Q: The target is a carboxymuconolactone decarboxylase-like domain-containing protein: MNCQDIEKIGKIQSDRKTANEFYSKNSEVYRSFVSMERKTYSNGELEKRYKEMIAIGISIIINCESCLEWHIKEALRSGASEKQIIEAIEVGIEMGGGPATVSARFAMKVLKYYQQKA

The starting binder is a nanobody: EVQLVESGGRLVRTGGSLRLSCAASGRTDDDFFFGWFRQAPGKEREVVAAILWSSGVTWHADFVKGRFTISRDNAKNTVYLQMNSLKPEDTAVYYCAANDYATLSPEGYDYWGQGTQVTVSS

The two are predicted to dock like this:
Amino acid sequence: MNCQDIEKIGKIQSDRKTANEFYSKNSEVYRSFVSMERKTYSNGELEKRYKEMIAIGISIIINCESCLEWHIKEALRSGASEKQIIEAIEVGIEMGGGPATVSARFAMKVLKYYQQKA
Amino acid sequence: EVQLVESGGRLVRTGGSLRLSCAASGRTDDDFFFGWFRQAPGKEREVVAAILWSSGVTWHADFVKGRFTISRDNAKNTVYLQMNSLKPEDTAVYYCAANDYATLSPEGYDYWGQGTQVTVSS
Repeated sequence: MNCQDIEKIGKIQSDRKTANEFYSKNSEVYRSFVSMERKTYSNGELEKRYKEMIAIGISIIINCESCLEWHIKEALRSGASEKQIIEAIEVGIEMGGGPATVSARFAMKVLKYYQQKA
Repeated sequence: EVQLVESGGRLVRTGGSLRLSCAASGRTDDDFFFGWFRQAPGKEREVVAAILWSSGVTWHADFVKGRFTISRDNAKNTVYLQMNSLKPEDTAVYYCAANDYATLSPEGYDYWGQGTQVTVSS
């Protein structure tokens, strides 16, 4: 994994941390959104890993790189396999067409970042 | 919160090998990004290698590629730097550092060890 990919992922992570600290301190509406997000991705009739994989497919369509970095991490942490995450990406590609394949290029880099090579 | 203790630095001959250890304590987060840095006299601190704790994915600087290898041992909460084919220009204080997001810049690291001296003689 090259220097540029590491730095891009790191900037996404650091920007999220800084923004979350700022808005959590200064916005009750933002704190409410964080609470809603936490409840959304809790285990329910669908386990967290499946909800995270749904979010990956949506993130492919909307081309949200910060969302992809977050939801791929959370899917892996909650027990999703690499193959399962690739299938979630495929759903996003099928629904989004050619532009969704561009989003999938970044998703591949996030997968490589969180998955050790054999 | 996280404490880092380096060990293993010593005097070695050119062409020799050495393994540095960085024992981490107090950490509970799997997403920590660890780096080995070095600082030679009169020079700026520079990144040598880095590893994401959770996946074990690594990065190595070009000037050490093929000679140095970063690794980790989950059971011992320890990060290693295996240094082979050592050269006099590798003489420096080596630092272990940790952070809760990925970075290759020393300014981005929140936690630092005390450093361990590596000296490579002719």

Where do they meet?

A: Mainly on the target's helices, from Cys3 to Lys17, at Lys73 and Arg77, and around Tyr113, plus adjoining loops. Numbering is sequential along each chain, with no antibody scheme. Every structure and binding outcome here is computed rather than measured.

Q: In the binder's CDR1, Asp29 has no steady contact, while Asp31 forms salt bridges with target Lys73 and Arg77. Would Asp29 to Leu with Asp31 to Gly change binding?

A: Yes, it is predicted to be far weaker, with no reliable placement on the target. Losing the salt bridges is a plausible cause.

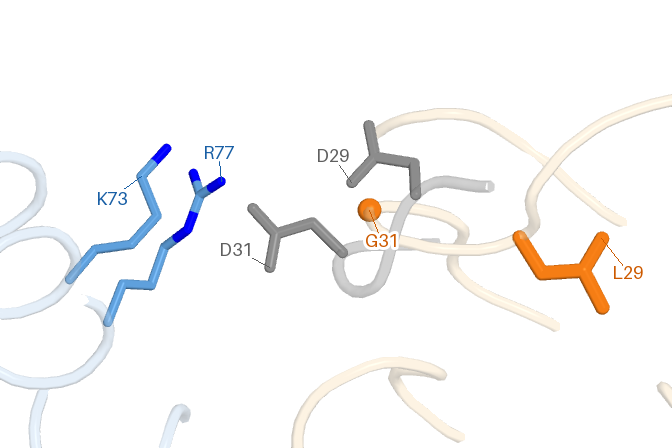
Asp31 to Gly and Asp29 to Leu, with old side chains gray, new ones orange, and target Lys73 and Arg77 blue. Here and below, any dashes link polar atoms that lie close in one sampled model; only those that persist from model to model count as bonds in the text.

Q: In CDR3, Ser105 grazes target Glu7, and Asp110 grazes target Lys17. Is Ser105 to Gly with Asp110 to Gly a gain-of-binding candidate?

A: No, the predicted loss is large, and the pose is uncertain. The glycines may leave the loop too flexible.

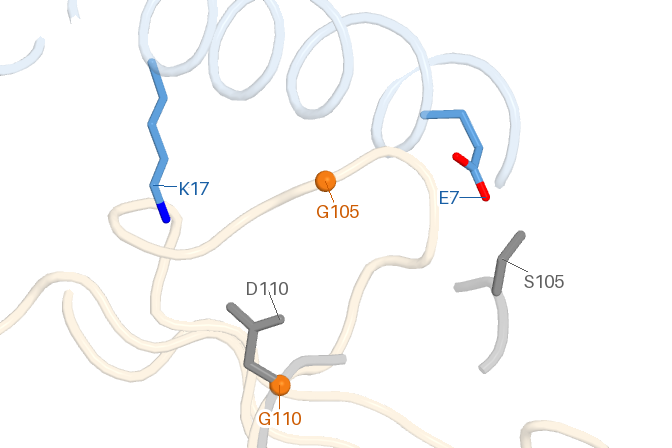
Ser105 to Gly and Asp110 to Gly, laid onto the earlier pose beside target Glu7 and Lys17.

Q: Ser55 in CDR2 hydrogen-bonds to the target's Tyr113 backbone, and Tyr101 in CDR3 lies against target Gln13 and Ser14. Does Ser55 to Val with Tyr101 to Phe bind better?

A: No, modelled binding is far worse, and no convincing complex forms. Valine lacks serine's hydrogen-bonding hydroxyl, which may matter.

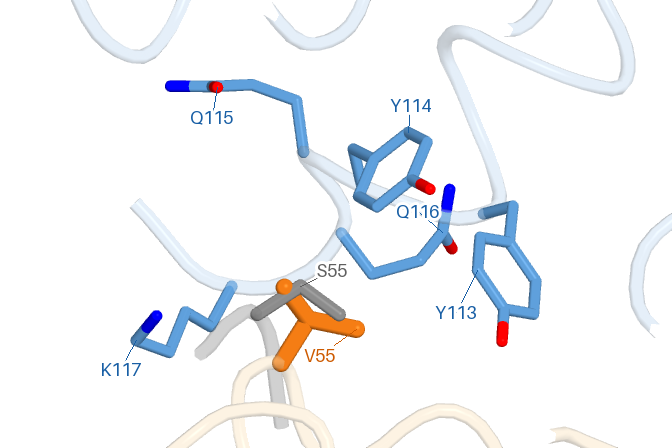
Ser55 to Val, with target Tyr113 through Lys117.

Q: Leu52 rests on target Tyr113 and Tyr114. Would Leu52 to Ser, with Ser105 to Thr beside target Glu7, make a difference?

A: Yes, much weaker binding is expected. The pose is unresolved, perhaps because serine cannot cover the aromatic rings as leucine does.

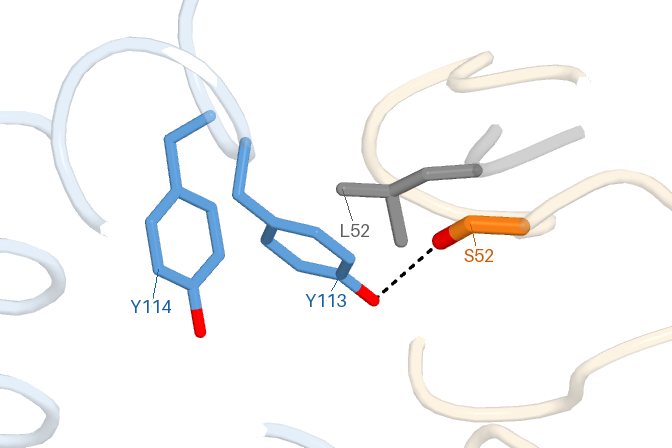
Leu52 to Ser, with target Tyr113 and Tyr114.

Q: Should Asp31 to Pro, at the salt bridges, with Asp110 to Glu, near target Lys17, count as a gain?

A: No, it is a large predicted loss, without a dependable pose. Proline removes the charge and may distort CDR1.

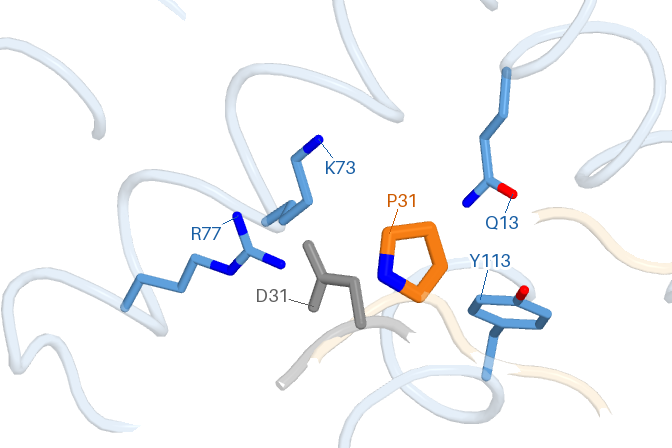
Asp31 to Pro, with target Gln13, Lys73, Arg77 and Tyr113.

Q: Does changing the salt-bridging Asp31 to Glu help, together with Tyr101 to Met beside target Gln13 and Ser14?

A: No, computed binding is worse, and placement is uncertain. The charge remains, so glutamate's extra length or the missing ring could be responsible.

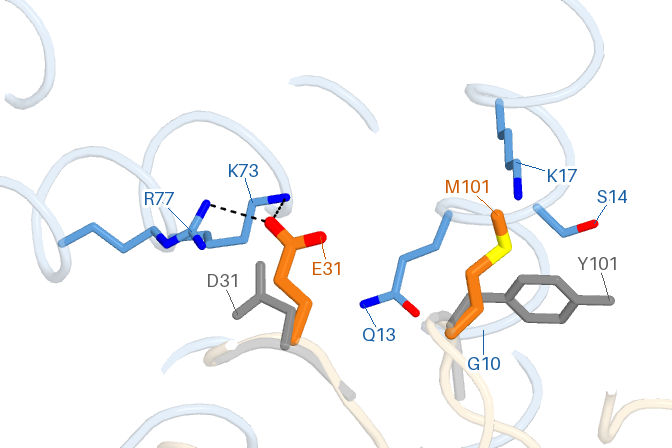
Tyr101 to Met and Asp31 to Glu, with target Gln13, Ser14, Lys73 and Arg77.

Q: Ser105 only brushes target Glu7. Would Ser105 to Lys alone alter binding?

A: Yes, it is predicted to be stronger, and this candidate replaces the start as the incumbent. Lysine still only brushes target Glu7, while binder Tyr101 gains contact with target Gly10. Attraction between opposite charges may help even without a steady salt bridge.

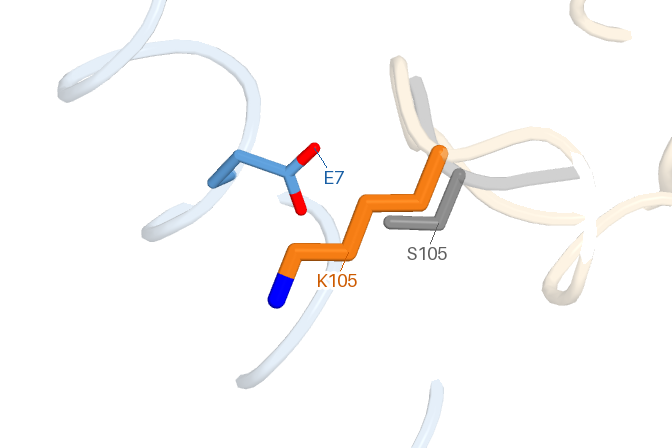
Ser105 to Lys, with target Glu7.

Q: Ser54 skims target Tyr114 and Gln116, and Val57 sits against target Met1 and Tyr113. Is Ser54 to Trp with Val57 to Phe a gain?

A: Yes, a large predicted one, and both join Lys105 in the incumbent. Trp54 lies against target Leu76, Arg77 and Tyr114. Phe57 keeps valine's partners and reaches target Ile6, while binder Phe33 shifts from that isoleucine to target Tyr113. Either new ring could help by burying nonpolar surface.

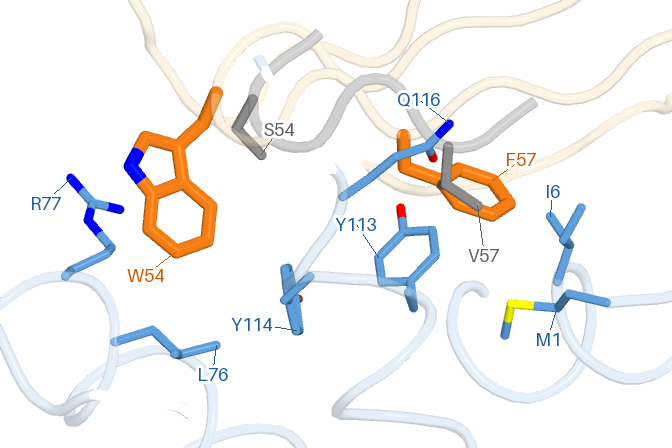
Val57 to Phe and Ser54 to Trp, with target Met1, Ile6, Leu76, Arg77, Tyr113 and Tyr114.

Q: Asp30 just reaches target Arg77, and Tyr101 now covers target Gly10 and Ser14. Does Asp30 to Gly with Tyr101 to Arg improve binding?

A: No, predicted binding drops. Gly30 has no lasting contact, and Arg101 keeps only target Ser14. Arginine may fit this helix face less well than a ring.

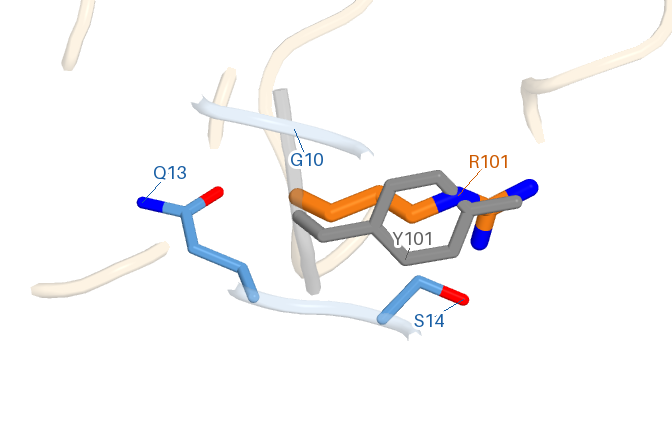
Tyr101 to Arg, with target Gly10, Gln13 and Ser14.

Q: Trp54 touches target Leu76, Arg77 and Tyr114, while Thr58 has no steady partner. Would Trp54 to Asp with Thr58 to His bind any differently?

A: No, essentially the same in the prediction, so the incumbent stays. Asp54 forms a salt bridge with target Arg77, and His58 grazes target Gln116 and Ala118. Either these contacts compensate, or tryptophan contributes little.

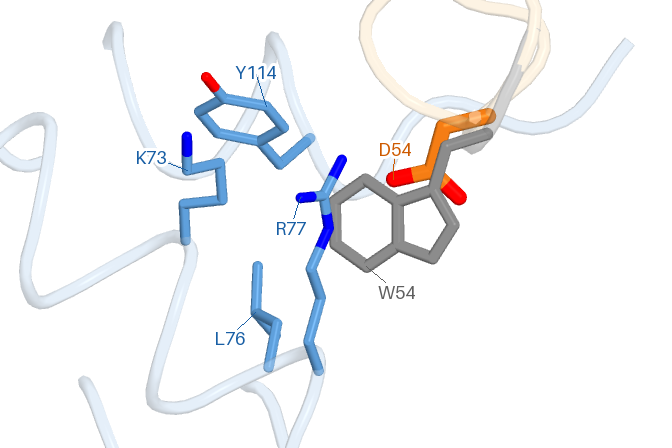
Trp54 to Asp, with target Lys73, Leu76, Arg77 and Tyr114.

Q: Gly56 has no regular contact, and Phe57 spans target Met1, Ile6 and Tyr113. Should Gly56 to Ser with Phe57 to Val be considered a gain?

A: No, computed binding falls sharply. Ser56 brushes target Lys117, but Val57 misses target Ile6, and binder Trp59 loses target Cys3. Valine seems too small for this hydrophobic patch, though the serine may also cost something.

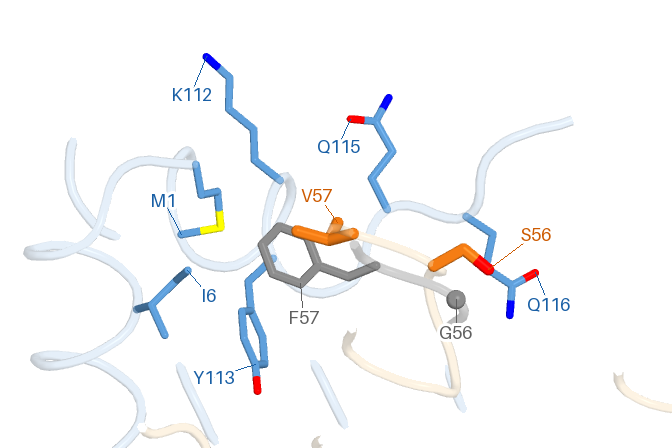
Phe57 to Val and Gly56 to Ser, with target Met1, Ile6, Tyr113 and Gln115.

Q: Does Tyr101 to Phe alone, over target Gly10 and Ser14, bind better?

A: No, predicted binding is about the same, so tyrosine stays. Phenylalanine covers target Gly10, Gln13 and Ser14. The hydroxyl looks dispensable, which casts suspicion on Ser55 to Val in the earlier pairing.

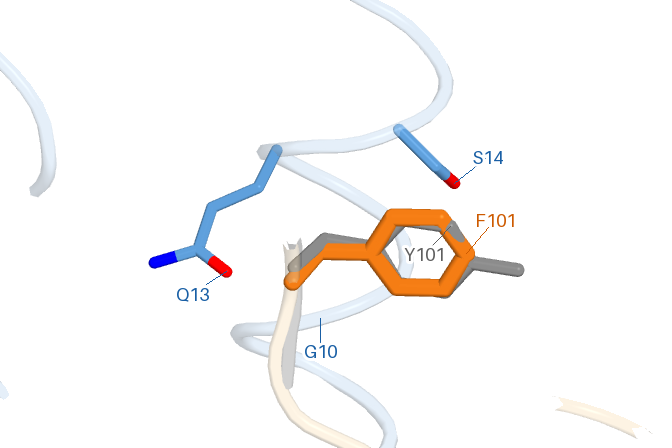
Tyr101 to Phe, with target Gly10, Gln13 and Ser14.

Q: Leu52 meets target Tyr113 and Tyr114. Leu104 meets target Cys3 and Ile6, and its backbone hydrogen-bonds to target Glu7. Would Leu52 to Phe with Leu104 to Tyr change binding?

A: Yes, it is expected to be far weaker, with no trustworthy pose. One or both rings may be too bulky for the space leucine fills.

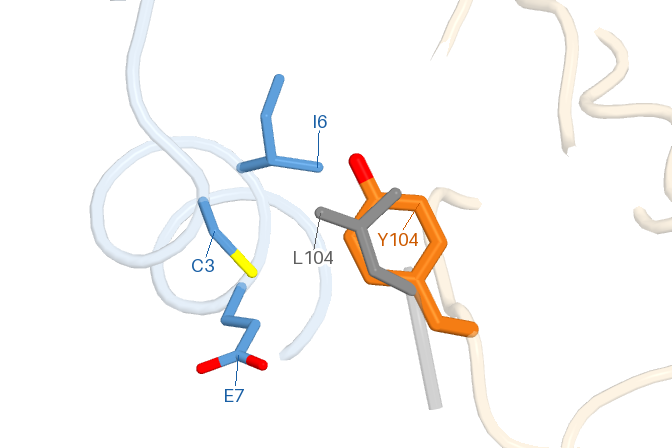
Leu104 to Tyr, with target Cys3, Ile6 and Glu7.

Q: Is changing the unengaged Gly56 to Leu a gain, together with Tyr101 to Asp over target Gly10 and Ser14?

A: No, it loses predicted binding. Yet Leu56 lies along target Gln115 to Lys117, with a hydrogen bond between backbones, and Asp101 touches target Gln13 and Ser14 and pairs with target Lys17. These added contacts don't explain the loss, though giving up the ring might.

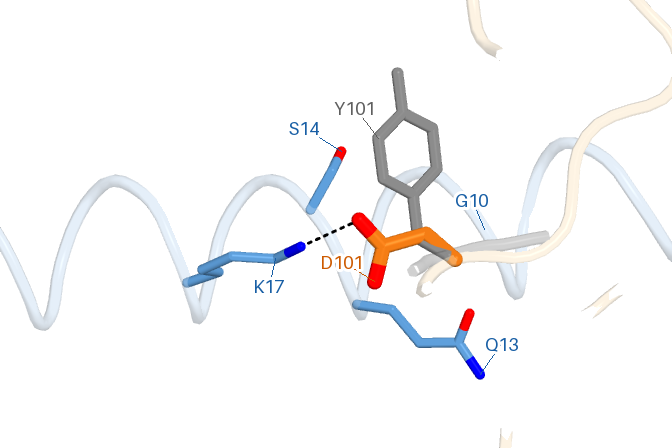
Tyr101 to Asp, with target Gly10, Gln13, Ser14 and Lys17.

Q: Does Phe57 to Val, on the patch around target Ile6, help when paired with Tyr101 to Leu over target Gly10?

A: No, modelled binding is far worse, and the binder finds no clear position. Both substitutions remove aromatic rings, probably loosening the fit.

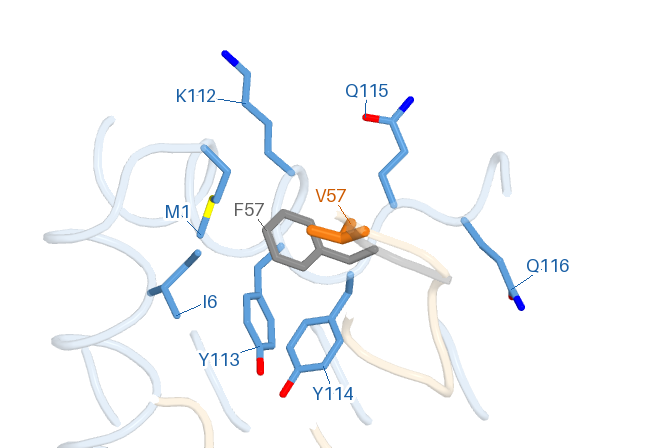
Phe57 to Val, with target Met1, Ile6 and Tyr113.

Q: Would Trp54 to Ser alone, at the contact with target Leu76, Arg77 and Tyr114, make a difference?

A: No, essentially none is predicted, and the incumbent stays. Ser54 has no steady partner, and binder Phe33 regains target Ile6. Tryptophan thus appears dispensable, pointing to Phe57 as the source of their joint gain.

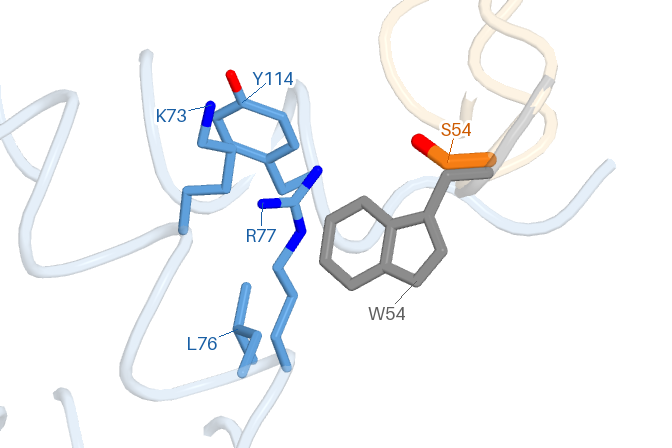
Trp54 to Ser, with target Lys73, Leu76, Arg77 and Tyr114.

Q: Thr28 has no stable contact. Is Thr28 to Ile a gain when combined with Trp54 to Gly, at that same patch?

A: Yes, predicted binding rises, and both substitutions enter the incumbent. Ile28 remains unengaged, the Gly54 backbone hydrogen-bonds to target Gln116, and binder Phe33 picks up target Ile6. Glycine may let CDR2 settle more closely, but an indirect effect of Ile28 is also possible.

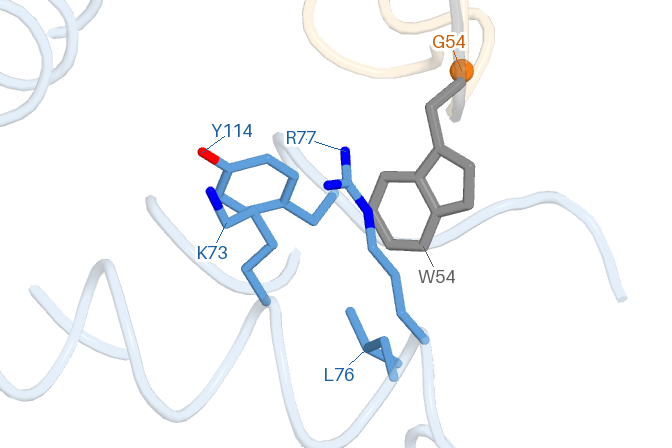
Trp54 to Gly, with target Lys73, Leu76, Arg77 and Tyr114.

Q: Which candidate is best overall?

A: The one carrying Ile28, Gly54, Phe57 and Lys105, which has a confidently modelled interface and is predicted to bind far better than the start: EVQLVESGGRLVRTGGSLRLSCAASGRIDDDFFFGWFRQAPGKEREVVAAILWGSGFTWHADFVKGRFTISRDNAKNTVYLQMNSLKPEDTAVYYCAANDYATLKPEGYDYWGQGTQVTVSS

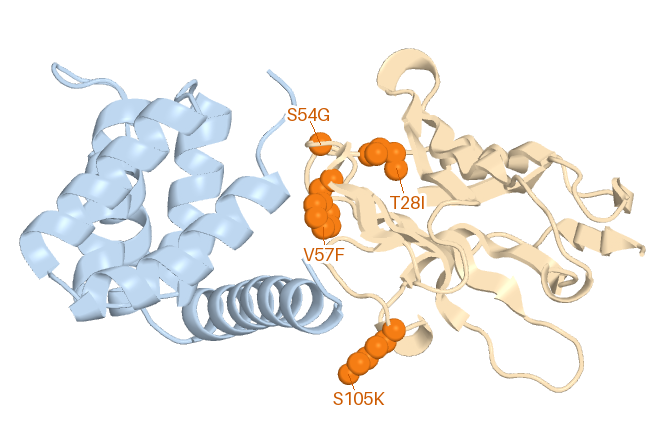
The final complex, with the target pale blue, the binder pale orange, and side chains that differ from the start as orange spheres.

Q: What does this target want from a binder?

A: The predictions favor phenylalanine at binder position 57, spanning target Met1, Ile6 and Tyr113, either tyrosine or phenylalanine at 101, and lysine at 105 near target Glu7. Position 54 needs no bulk, and glycine does well there alongside Ile28.

On the less direct evidence of paired substitutions, they also favor keeping Asp31 for target Lys73 and Arg77, Ser55 for its hydrogen bond, and leucines at 52 and 104. Binder Phe33 and Trp59 add nonpolar contact, and Asp100 pairs with target Lys17, though none of these three is varied.

They argue against shrinking Phe57, removing the ring at 101, enlarging both leucines, or putting glycines at both 105 and 110. Extra contacts alone do not ensure stronger predicted binding.